Researcher: The target is large ribosomal subunit protein uL29 from Sorangium cellulosum. Its site is mostly helical, with phenylalanines set among charged and polar residues.

The target sequence is: MKAKDLRERTTEHLRELEKSLAAGLFEARFKNFTNRLNDTATIRKAKRDLARVKTILTQRARAEEKA

The starting 94-residue minibinder is: GLERFLEGLPPEDRKDIRRQLEFVKEKGIPVSEAIRILIKVAKEEGSARAKMLLRSFIAALLYLADKGEIPISEEDREEVIEVLRENGEYLLSQ

Predicted structure:
């Protein structure tokens, strides 16, 4: 997902997305584990998406503290 | 401790399960949701290896939840019981 699209979403929506991405990442890792596959591209993409969501949430939390 | 639930696994598998357990804890994935995902993937794979890993993983999750190392709400506990009941025949086979 693109960062600019994520920034347009509500904080509540981003928190839901964070949970969904974390669950999806957990699933992808277990699939690779059980299948003895090294689909690192899928895992890397999921990690990047999760990191982007976390970054935006942190930035919003810091902005709220300054207000 | 936790090692008892992992001792039947190769060292590499033990390391990976520990990393995944920390991920569940760090990200706050409900224990019931984690168990549902594990079962879903193991059923899709259909191998003895997947089922072995599934059983070790579930046992470790329940142990950590019981010790309070992974948070579990009363609602989540009830959901875990339902998940295990729904899938009991699969989990106990072999």

Modeller: All structures and binding effects discussed here are computed, not measured in a laboratory. Each trial mutates the binder and is compared with the parent sequence, the best design up to that point.

Researcher: What does A34L in helix 3 do?

Modeller: It is predicted to be harmless, but no improvement, so the parent sequence stays. Leucine rests against target F26 as alanine does, while binder F23 and I29 lose that ring. The extra bulk seems merely to redistribute the packing.

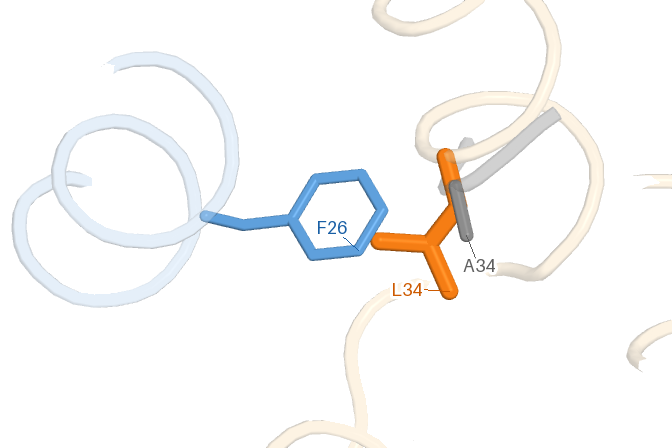
A34L beside target F26, with the old side chain gray, the new one orange and the target blue. Throughout, dashed lines are the polar contacts of just the one model drawn; some don't hold up in repeat predictions, and the text doesn't count them.

Researcher: And Q20Y in helix 2 with A42I in helix 3?

Modeller: That variant is much less likely to bind, by the model. In the parent sequence, Q20 lies against target F26 and R29, and A42 grazes target F30. The larger replacements may crowd the site, but the variant cannot be placed reliably.

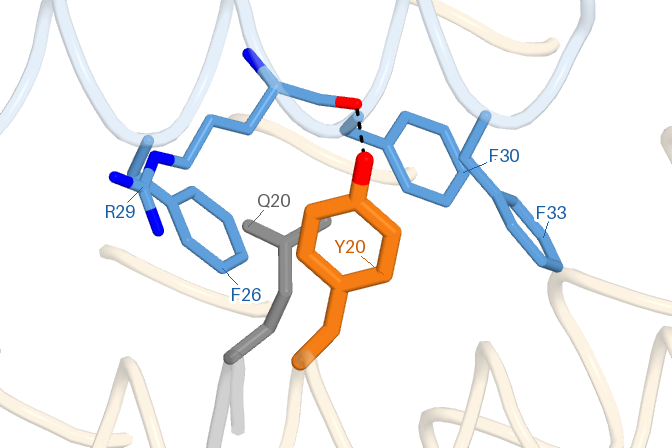
Q20Y with target F26, R29, F30 and F33.

Researcher: What about A42D and E44D in helix 3?

Modeller: They are predicted to be harmful. Binder position 44 no longer sits near the like charge of target E27, but position 42 loses its faint contact with target F30. Aspartate's poor fit in helices may outweigh any electrostatic relief.

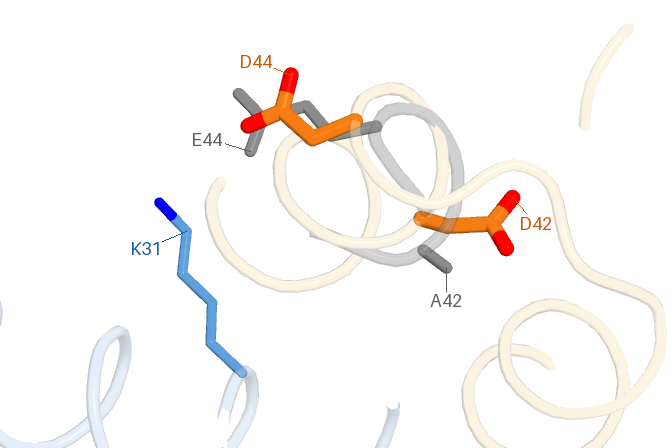
E44D and A42D with target K31.

Researcher: How do I29E, A34G and E45D fare?

Modeller: The set is predicted to be very harmful, and no dependable complex emerges. Originally, the binder's loop residue I29 and helix 3 residue A34 both touch target F26, while E45 skims target T34 and N35. A charge and a flexible glycine plausibly spoil the ring's nonpolar surroundings.

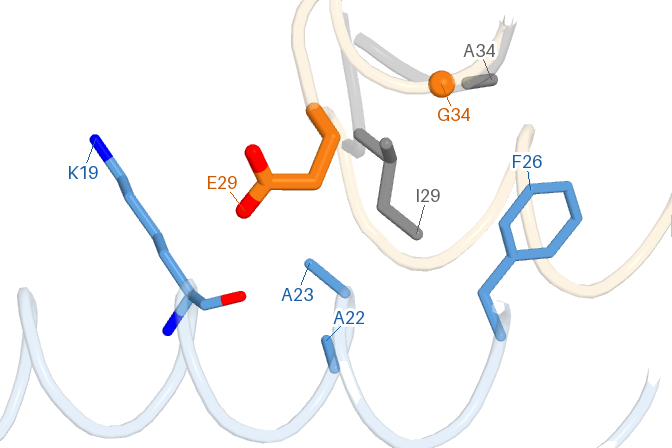
I29E and A34G, overlaid on the parent sequence's pose, with target K19, A22, A23 and F26.

Researcher: What follows from E33H in helix 3?

Modeller: The prediction is neutral, and the mutation is not kept. Either side chain only brushes target A23, which suggests a peripheral position.

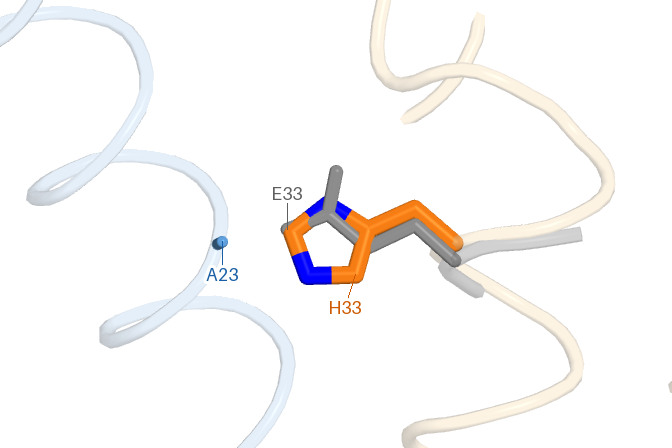
E33H beside target A23.

Researcher: Suppose helix 2 takes Q20D, F23L and V24A?

Modeller: Binding becomes far less likely, by the model, with no trustworthy pose. All the original residues contact target F26, and binder F23 also reaches target A22 and L25. Shrinking them together probably strips cover from this hydrophobic patch.

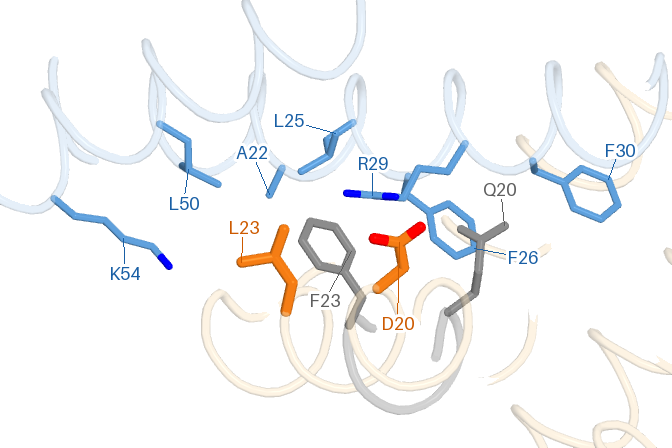
F23L and Q20D with target A22, L25, F26, R29 and F30.

Researcher: And K40R with V41K in helix 3?

Modeller: These are predicted to be strongly harmful, leaving the binder's placement uncertain. Beforehand, K40 forms a salt bridge with target E27, and V41 nestles against target F30 and K31. Lysine between an aromatic ring and another lysine looks unfavorable, although neither mutation is isolated.

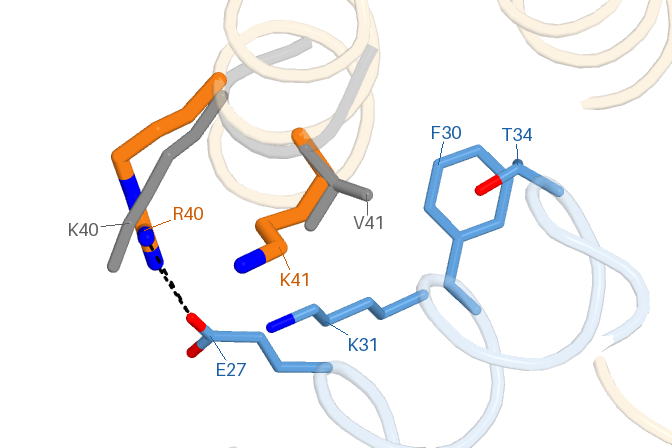
V41K and K40R with target E27, F30, K31 and T34.

Researcher: What do D16L, E45H and F57W do together?

Modeller: They are predicted to be harmless, without enough benefit to be kept. Binder L16 still touches target F33, and H45 gains a hydrogen bond to target N35. In helix 4, W57 reaches target F33 as well as F26 and F30. However, binder I29 loses target F26 and binder A50 loses target T34, perhaps cancelling the gains.

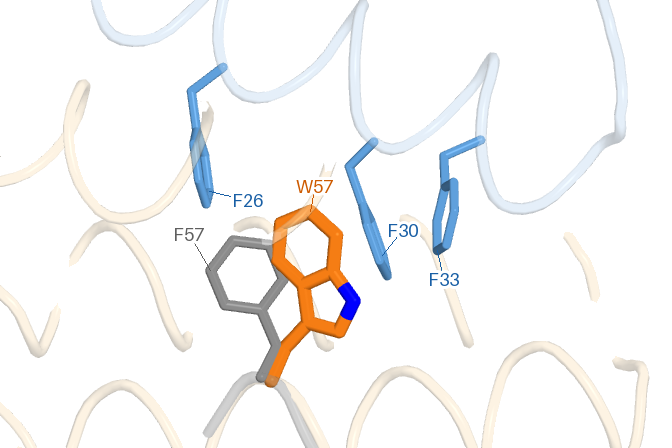
F57W with target F26, F30 and F33.

Researcher: How about D16E in helix 2 and E45A in helix 3?

Modeller: This pair is predicted to be helpful and enters the parent sequence. Position 16 still meets target F33, and position 45 still skims target T34 and N35, so their own contacts explain little. Binder E44 gains a salt bridge to target K31, though binder R19 approaches the like-charged target R29. Both replacements favor helices, which may contribute.

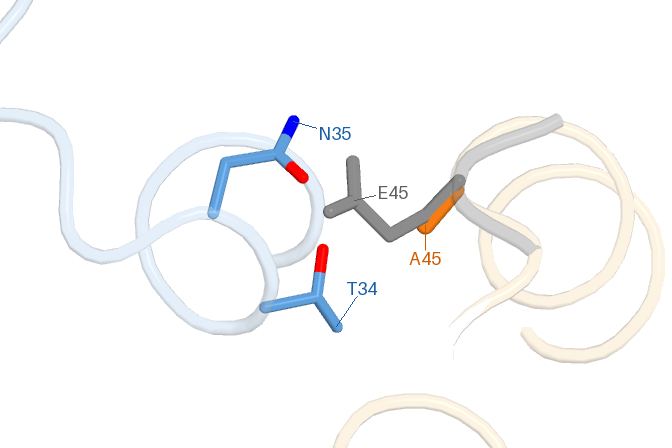
E45A with target T34 and N35.

Researcher: What is the effect of L38A in helix 3?

Modeller: The design is more likely to bind, by the model, and becomes the parent sequence. Leucine contacts target F26 and F30, whereas alanine keeps only F30, which binder Q20 now reaches too. A smaller side chain may let the target's rings settle better between the binder's helices.

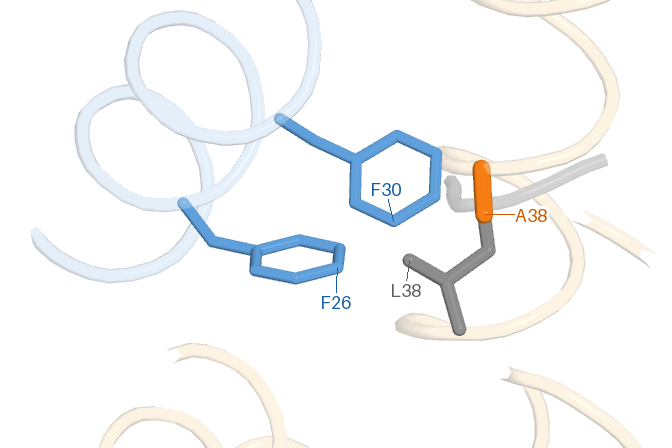
L38A with target F26 and F30.

Researcher: And D13A, F23I and F57Y?

Modeller: That combination is predicted to be severely harmful and yields no credible pose. In the parent sequence, D13 touches target F33, binder F23 spans target L25, F26 and R29, and F57 meets target F26 and F30. Lost aromatic surface or a buried hydroxyl could be responsible.

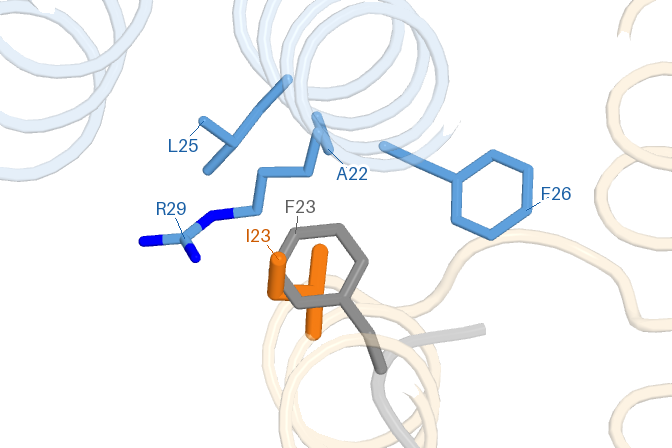
F23I with target A22, L25, F26 and R29.

Researcher: What does Q20R do alone?

Modeller: Binding is about as likely as before, by the model, so glutamine stays. Arginine still lies along target R29, now pairing like charges, and loses target F30. The contacts do not explain why this is tolerated.

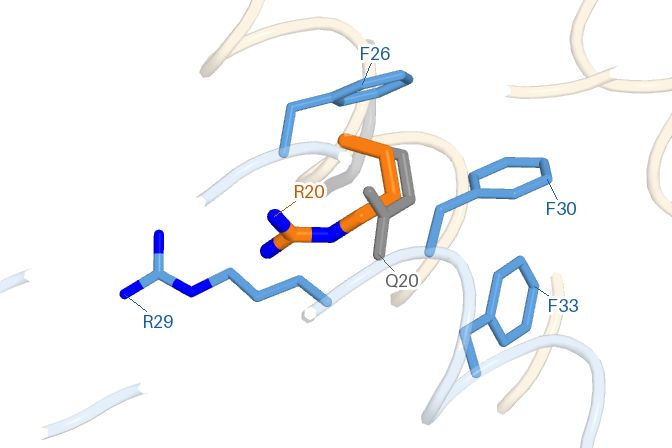
Q20R with target F26, R29, F30 and F33.

Researcher: What about Q20H and K27Q in helix 2, with E89P in helix 5?

Modeller: Together they are predicted to be helpful, and all are carried forward. Binder H20 fits among target F26, R29, F30 and F33, hydrogen bonding to the backbone of R29 and F30. At position 27, a positive charge near target K54 gives way to a hydrogen bond with it, and packing shifts from target L50 to A22. Position 89 makes no lasting target contact. Both interface changes look favorable, but the credit cannot be divided.

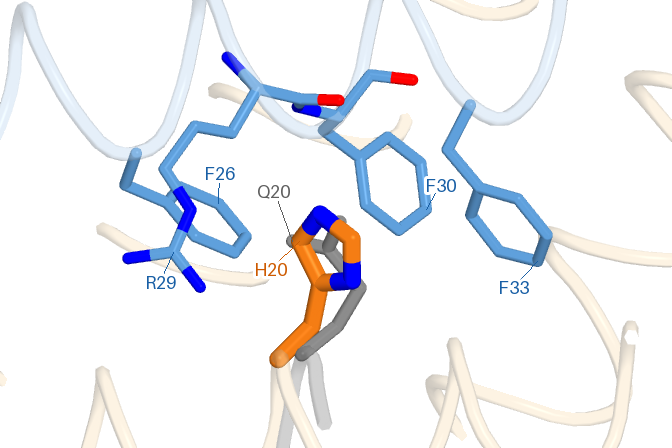
Q20H with target F26, R29, F30 and F33.

Researcher: How do Q27H and R49T compare?

Modeller: They are predicted to be harmless, and the parent sequence stands. Histidine preserves the contact with target A22 and the hydrogen bond to target K54. In helix 4, threonine gives up most packing against target R36 but also removes a like charge, possibly an even trade.

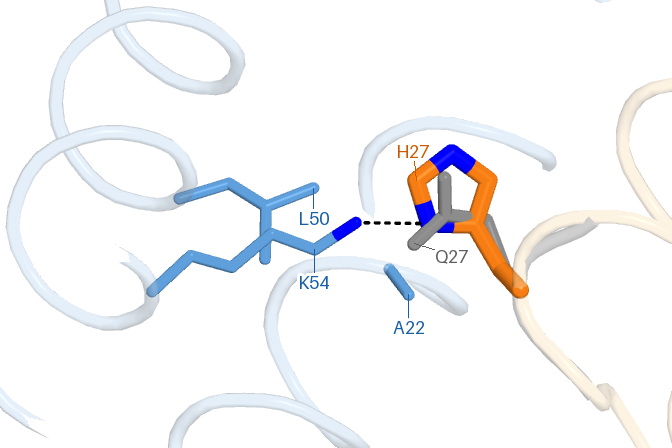
Q27H with target A22, L50 and K54.

Researcher: And H20Q, I39F and A45E?

Modeller: This variant is less likely to bind, by the model, and is dropped. Glutamine loses target F33 and histidine's backbone hydrogen bonds. Binder E45 leans on target N35, while position 39 has no consistent target contact either way. The result fits a useful role for H20 without isolating it.

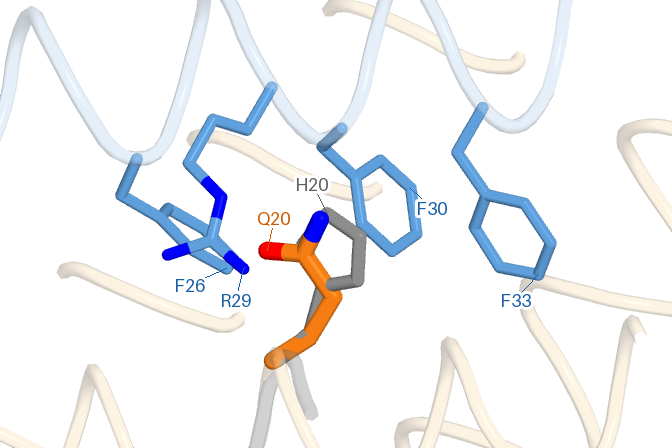
H20Q with target F26, R29, F30 and F33.

Researcher: What happens with K51L in helix 4?

Modeller: It is predicted to make no real difference and is not adopted. Neither side chain engages the target steadily.

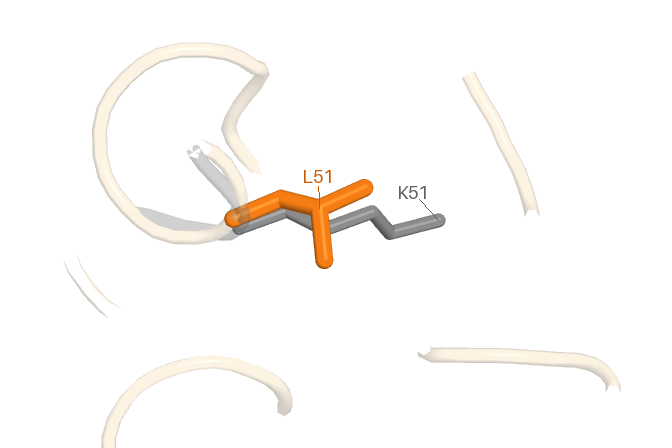
K51L, with no target residue near enough to draw.

Researcher: And A38L in helix 3?

Modeller: Restoring leucine is predicted to be harmful, so alanine remains. Leucine regains target F26 alongside F30, and binder R49 adds hydrogen bonds to the target backbone. Added contacts evidently need not mean a better fit, and both directions of this swap suggest the rings need room here.

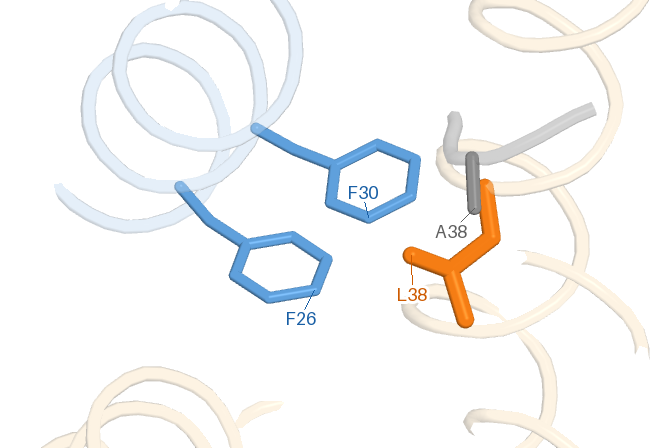
A38L with target F26 and F30.

Researcher: Which design comes out best overall?

Modeller: The one carrying D16E, Q20H, K27Q, L38A, E45A and E89P. By the model, it is far more likely to bind than the starting design, and its interface is confidently predicted.

Its sequence is: GLERFLEGLPPEDRKEIRRHLEFVKEQGIPVSEAIRIAIKVAKEAGSARAKMLLRSFIAALLYLADKGEIPISEEDREEVIEVLRENGPYLLSQ

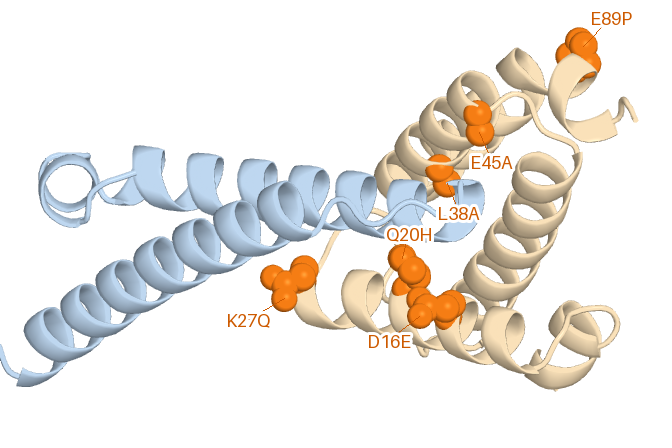
The final complex, with the target pale blue, the binder pale orange and side chains changed from the start as orange spheres.

Researcher: So what does this target want from a binder?

Modeller: The predictions favor a largely nonpolar cradle for target F26, F30 and F33, built from binder I17, F23, V24, I29, A34, I37, V41, L53 and F57. The clearest single preference is alanine over leucine at binder position 38.

From combined mutations, they also favor histidine at 20 to reach the target backbone, a neutral hydrogen bonding residue at 27 facing target K54, and glutamate at 16 with alanine at 45. Binder K40 supplies a salt bridge to target E27.

They disfavor combinations that put charge at binder positions 29, 41 or 42, or replace binder F23 with a smaller aliphatic residue, although no single mutation in those sets can take the blame.